The target was an acyl carrier protein from Planctomycetota, with the sequence: MSEPLPDAEIEAKVVEAIADQLGIPKSDVTPTSEFNAICDSLDKAELMMEFEDLFEISITDDSATKLTTVSDAVRYIQRTMKES

The starting binder was a 125-residue nanobody: QVQLVESGGGLVQTGGSLRLSCAASGRDFYDFIIGWFRQAPGKEREFVSSIDMSFGWTFYANSVKGRFTISRDNAKNTVYLQMNSLKAEDTAVYYCAANDGIFASYEKPSDFDYWGQGTQVTVSS

Folding the sequences together gives this model.
């Protein structure tokens, strides 16, 4: 397995994907931003699939439900990439 | 085997400053959330501040924003809490805690699995 992405790169990719998908500035995507506040459930599901592709990980529906904030997603991705 | 040791507590006058330290040992805390909680007599343990050791995100209780600053030194596996403009209501035992969960919150005591013994901070006029 190649070396894991730097944490800053993981965060940057997550923030960019969210901002691009939702059409909002990156500055509006913060660690405390809640998915339910910035998008609907369809958008969230599409973001989870985008994260799976972008980081080559699997996100189960049960795990996706537990990702409430942007920081939850970034930490989950970091942890999941380290475990694979 | 994970151990957290607080230091830097003491007696200080209103308006004064203290710096607390939390030294972590037993394993690398790179991907941990480290937090400070406090408990005054007769009250529940409450959130003060936390920091994500890998991403560097910081969080503060509203009551301490602008007065307290949390920082980290990953090389020393240590977290600091700089407490300025101290008030009588800041008097408490301050606990360092650690959370290595995937879905951990930054503020909820029940999500933190490792706790230090606490250090007393007393603010007098």
């Amino acid at each position: 397995m190649s070396e894991p992405l730097p944490d800053a790169e993981i965060e940057a990719k997550v923030v960019e994907a969210i901002a691009d998908q939702l059409g909002i500035p990156k500055s509006d995507v913060t660690p405390t931003s809640e998915f339910n506040a910035i998008c609907d459930s369809l958008d969230k599901a599409e973001l989870m699939m985008e994260f799976e592709d972008l980081f080559e990980i699997s996100i189960t529906d049960d795990s996706a439900t537990k990702l409430t904030t942007v920081s939850d997603a970034v930490r989950y991705i970091q942890r999941t990439m380290k475990e694979s | 085997q994970v151990q957290l040791v607080e230091s830097g507590g003491g007696l200080v006058q209103t308006g004064g400053s203290l710096r607390l330290s939390c030294a972590a040992s037993g394993r690398d805390f790179y991907d941990f959330i480290i937090g400070w909680f406090r408990q005054a007599p007769g009250k529940e343990r409450e959130f003060v501040s936390s920091i994500d050791m890998s991403f560097g995100w910081t969080f503060y209780a509203n009551s301490v924003k602008g007065r307290f600053t949390i920082s980290r030194d990953n090389a020393k596996n240590t977290v600091y809490l700089q407490m300025n403009s101290l008030k009588a209501e800041d008097t408490a035992v301050y606990y360092c805690a650690a959370n290595d969960g995937i879905f951990a919150s930054y503020e909820k005591p029940s999500d933190f699995d490792y706790w230090g013994q606490g250090t007393q901070v007393t603010v007098s006029s």

The site lay mainly on the target's helices, where Asp7 and Glu11 formed an acidic patch and Arg75, Arg79 and Lys82 a basic one. In the starting nanobody, Tyr30 and Asp31 of CDR1 met target Asp7 and Lys82, respectively. Phe55 and Trp57 of CDR2 covered target Val74, while Ile102 and Phe103 of CDR3 lay against target Tyr76. Residues are numbered sequentially along each chain, without an antibody numbering scheme. All structures and outcomes were computed predictions, and none was tested experimentally.

## Mutant 1

The F55A/A104Y form was predicted to bind far worse than the parent sequence, at this stage the starting nanobody. Phe55 had rested on target Asp7, Val74 and Gln78, whereas Ala104 had only grazed target Asp72. The mutant could not be placed reliably. Loss of the ring or crowding by the new tyrosine might have been responsible.

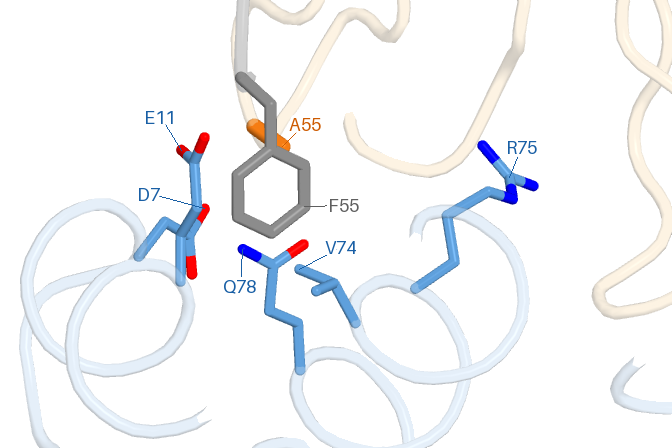
F55A, with the old side chain in gray, the new in orange, and target residues including Asp7, Val74 and Gln78 in blue. Only one of the repeated predictions is pictured each time, with dashes for its possible hydrogen bonds; a bond that most other predictions lack is treated as absent in the text.

## Mutant 2

Relative to the parent sequence, F32W/F55Y/G101Y/I102D weakened the predicted association. Phe32 had brushed target Arg75, to which the Gly101 backbone was hydrogen bonded, and Ile102 had packed against target Tyr76 and Arg79. No dependable complex emerged. Enlarging three residues and placing a charge in a hydrophobic contact were both plausible costs.

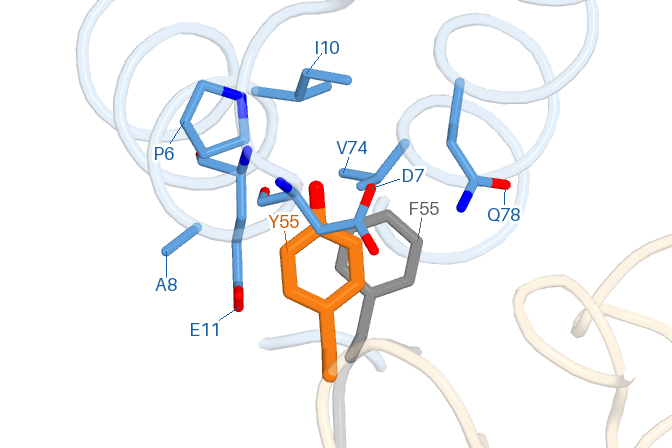
F55Y overlaid on the parent's pose, near target Asp7, Glu11, Val74 and Gln78.

## Mutant 3

For S54A/G101D, predicted affinity was far higher than that of the parent sequence. Ala54 gave up the serine's hydrogen bond to target Gln78, and Asp101 only skimmed target Arg75 and Arg79. Target Arg75 changed partners, losing its bonds to binder Asp31, Asp52 and residue 101 and its packing with Ile33, but gaining hydrogen bonds to the backbones of Ile102 and Ala104. A carboxylate near two arginines may have been electrostatically favorable, although neither substitution was tested alone. Both were carried forward.

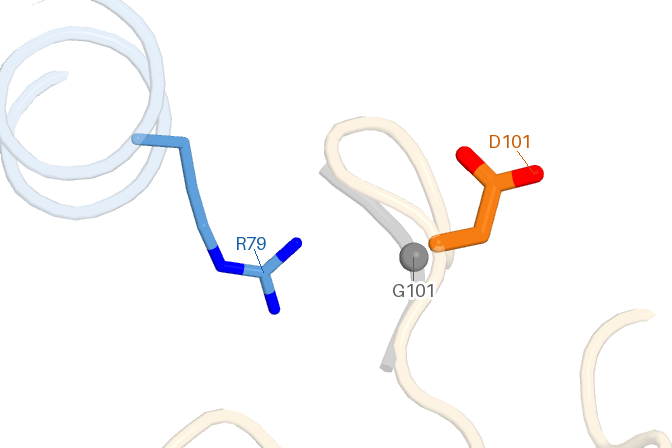
G101D beside target Arg79.

## Mutant 4

The D52L/W57F/I102F/E107D mutant was modelled as binding far less tightly than the new parent sequence. Trp57 had hydrogen bonded to target Glu11 and covered target Pro31, Ser71 and Val74, whereas Asp52 and Glu107 had made little or no contact. Phenylalanine lacks the indole NH needed for that bond, and at position 102 it may have been too bulky. Without a reliable pose, these explanations remained tentative.

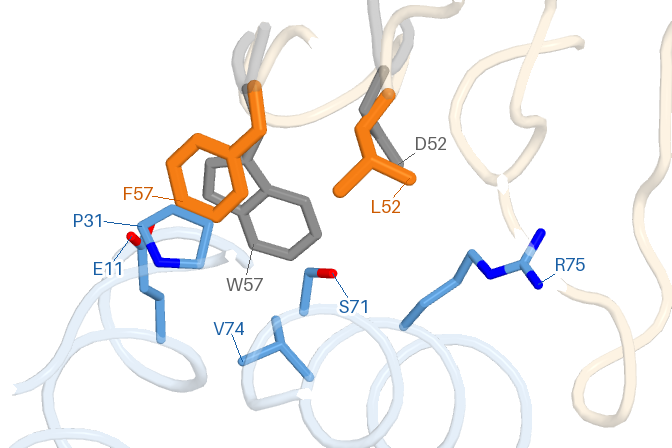
W57F and D52L with target Glu11, Pro31, Ser71, Val74 and Arg75.

## Mutant 5

Computed binding after D52F/F55Y/D101S/I102L was far worse than that of the parent sequence, and the nanobody found no settled position. The substitutions removed two carboxylates near target Arg75 and reshaped two packing side chains, so both charge complementarity and fit could have suffered.

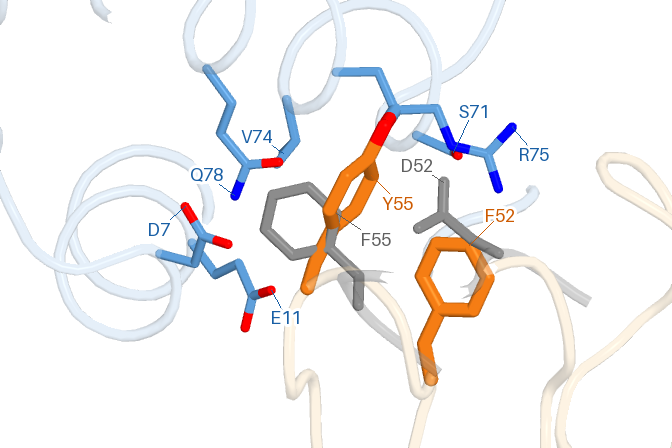
F55Y and D52F among target Asp7, Val74, Arg75 and Gln78.

## Mutant 6

With D101Y/I102Q/F103W/Y106Q, predicted binding went down. Gln102 lost the isoleucine's packing against target Tyr76 and Arg79, and the backbone bonds from binder residues 102 and 104 to target Arg75 disappeared. Trp103 kept target Lys66 and Tyr76 but no longer reached Ser63 or Leu67. Binder Asp31 and Asp52 gained salt bridges to target Arg75, which apparently did not compensate for the looser CDR3.

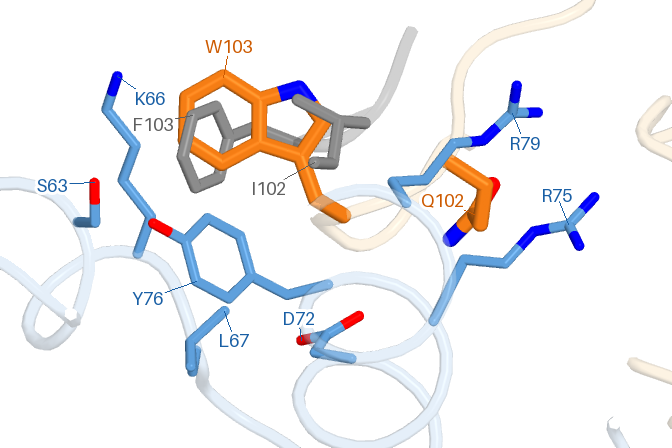
F103W and I102Q facing target Lys66, Arg75, Tyr76 and Arg79.

## Mutant 7

Against the target, the Y30S/F103T form was predicted to perform far worse than the parent sequence. Ser30 lost the tyrosine's hydrogen bond and packing with target Asp7, while Thr103 retained target Lys66 and Tyr76 but not Ser63 or Leu67. The backbone bond from binder Asp31 to target Arg79 also went. Both replacements were probably too short to span the surfaces that the rings had covered.

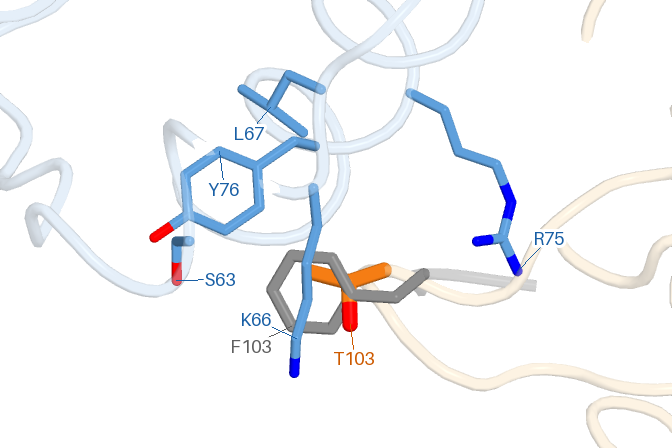
F103T with target Ser63, Lys66, Leu67 and Tyr76.

## Mutant 8

D31Y/F55W greatly weakened the modelled association relative to the parent sequence. Asp31 had formed a salt bridge with target Lys82 and a backbone hydrogen bond with target Arg79. Tyrosine could not supply that charge, and tryptophan enlarged the ring at position 55, but no trustworthy structure was available to show the consequences.

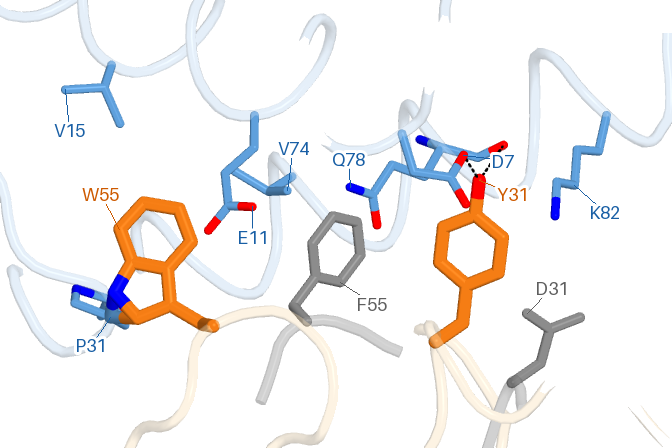
F55W and D31Y near target Asp7, Val74, Gln78 and Lys82.

## Mutant 9

The expected affinity of D31P/A54Y/F55Y/F103W was far lower than that of the parent sequence. Proline removed the charge that had paired with target Lys82 and may have distorted CDR1, while the other substitutions added bulk at the interface. The binding mode was uncertain, and no single cause could be assigned.

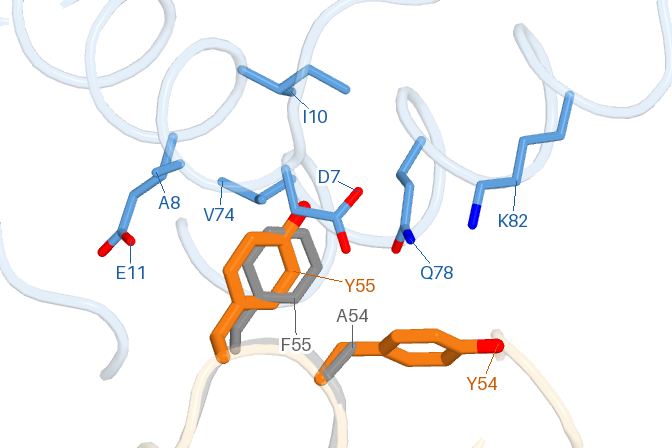
F55Y and A54Y alongside target Asp7, Glu11, Val74 and Gln78.

## Mutant 10

The F55G/W57F/D101E/P109E mutant was predicted to bind far less tightly than the parent sequence and gave no convincing complex. Pro109 had made no steady contact and Asp101 only marginal ones. The likelier damage was therefore in CDR2, where one ring over target Val74 vanished and the other lost its donor for target Glu11.

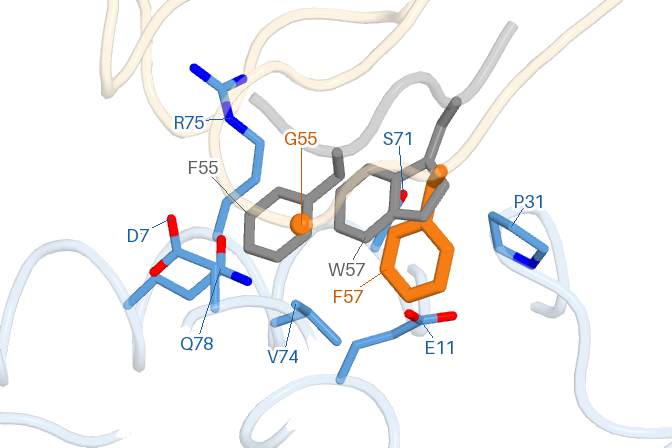
W57F and F55G opposite target Glu11, Pro31, Val74 and Gln78.

## Mutant 11

After Y30F/D52N, predicted binding was far worse than that of the parent sequence. These conservative substitutions removed the hydroxyl that presumably bonded to target Asp7 and a negative charge near target Arg75. The mutant could not be positioned with confidence, suggesting that at least one of these groups mattered.

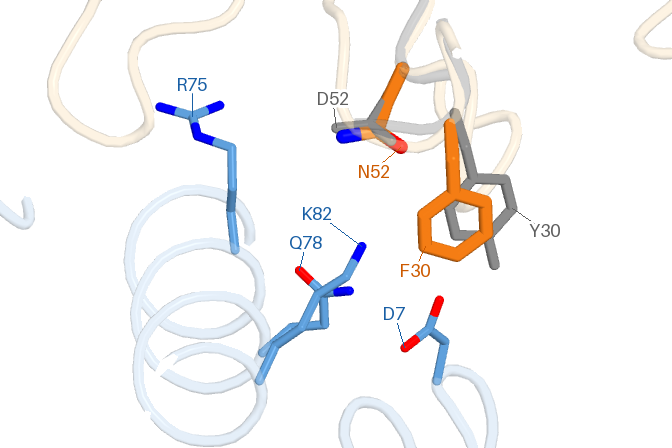
Y30F and D52N overlaid on the parent's pose, with target Asp7, Arg75, Gln78 and Lys82.

## Mutant 12

With A54T alone, predicted binding went up. Alanine had scarcely reached target Asp7, whereas threonine packed against it, suggesting that a small branched side chain filled the space better. Target Arg75 also returned to binder Asp31, Ile33 and Asp52, releasing the backbones of Ile102 and Ala104. Because this largely reversed the shift in mutant 3, neither arrangement was evidently superior. Thr54 joined the parent sequence.

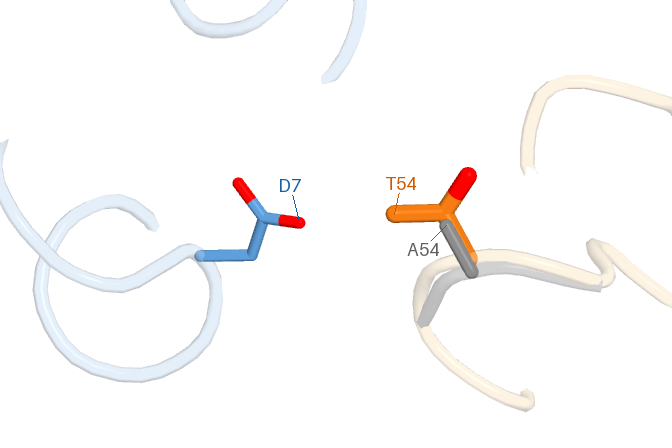
A54T next to target Asp7.

## Mutant 13

The Y30F/I33D/T54A/D100S form performed far worse in prediction than the parent sequence and had no well-defined pose. Tyr30 and Thr54 had both engaged target Asp7, Ile33 had leaned on target Arg75, and the Asp100 backbone had bonded to target Arg79. Reverting Thr54 probably contributed, as may the missing tyrosine hydroxyl.

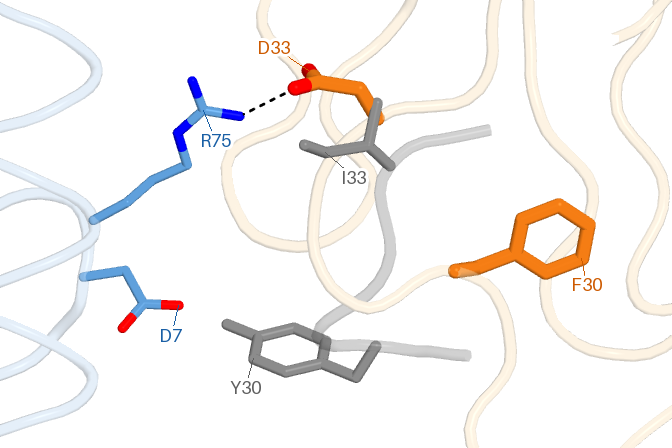
I33D and Y30F with target Asp7 and Arg75.

## Mutant 14

Relative to the parent sequence, T58A/N99T/I102V/S110E strengthened the predicted association. Val102 preserved the packing against target Tyr76 and Arg79 and added packing and a backbone hydrogen bond to target Arg75. That arginine also regained the backbone of binder Ala104, at the expense of its bonds to Asp31 and Asp52. The other three new residues made no steady target contact. The smaller, still β-branched valine may have let CDR3 sit closer, but its effect was not isolated. All four substitutions were retained.

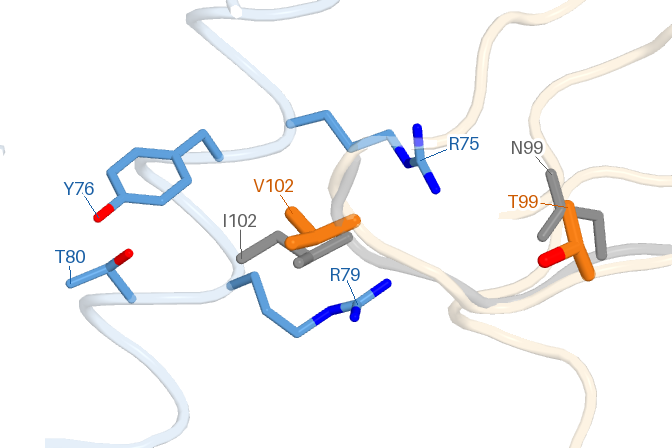
I102V and N99T near target Arg75, Tyr76 and Arg79.

## Mutant 15

For F55W, computed affinity was lower than that of the parent sequence. Phe55 had contacted target Asp7, Glu11, Val74 and Gln78. Tryptophan exchanged the Glu11 contact for one with target Arg75 and donated a hydrogen bond to the Asp7 backbone. The loss despite this new bond suggested that the fit of the smaller ring counted for more.

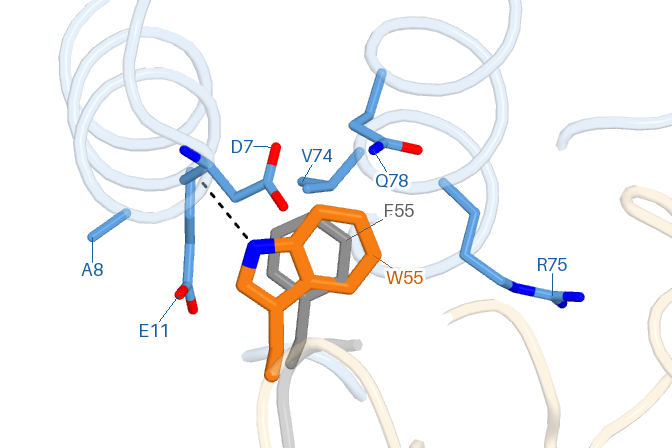
F55W among target Asp7, Glu11, Val74, Arg75 and Gln78.

## Mutant 16

The W57F/D101E/A104P/E110S mutant was expected to bind far less tightly than the parent sequence, and no reliable complex was obtained. Phe57 could not hydrogen bond to target Glu11, and proline might have disturbed the backbone through which Ala104 had held target Arg75. Asp101 and Glu110 had made little or no direct contact.

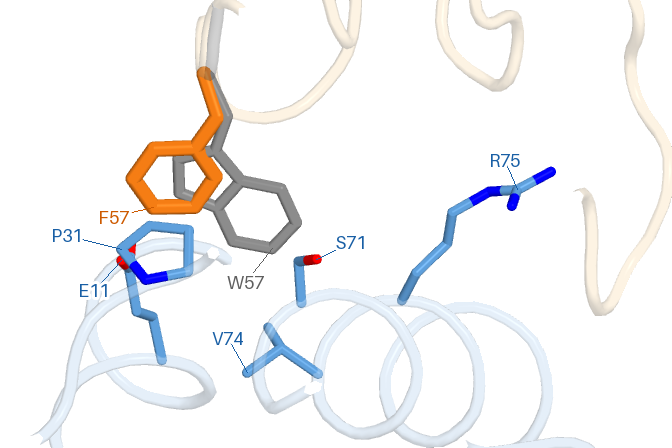
W57F overlaid on the parent's pose, beside target Glu11, Pro31, Ser71 and Val74.

## The resulting design

The best design was mutant 14, with the sequence: QVQLVESGGGLVQTGGSLRLSCAASGRDFYDFIIGWFRQAPGKEREFVSSIDMTFGWAFYANSVKGRFTISRDNAKNTVYLQMNSLKAEDTAVYYCAATDDVFASYEKPEDFDYWGQGTQVTVSS

It differed from the start by S54T, T58A, N99T, G101D, I102V and S110E. Its interface was modelled with confidence, and it was predicted to bind far better than the starting nanobody.

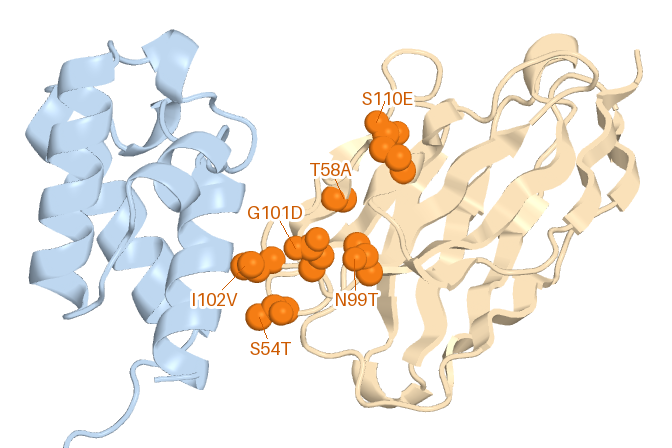
The final complex, with the target in pale blue, the binder in pale orange and the side chains that differ from the start as orange spheres.

Overall, the predictions favored a binder built around four aromatic residues: Tyr30 bonding to target Asp7, Phe55 over target Val74 and Gln78, Trp57 donating to target Glu11, and Phe103 against target Leu67 and Tyr76. Every mutant that altered one of them fared worse, although only Phe55 was tested alone. The target's basic patch appeared best served by acidic residues and backbone hydrogen bonds, with binder Asp31 pairing with target Lys82, Asp101 lying nearby, and the CDR3 backbone at positions 100, 102 and 104 holding target Arg79 and Arg75. Compact branched side chains were favored at binder positions 54 (threonine) and 102 (valine). The predictions argued against resizing the aromatic rings, removing their hydrogen bond donors, neutralizing the acids near the basic patch, or placing polar or bulky residues at position 102.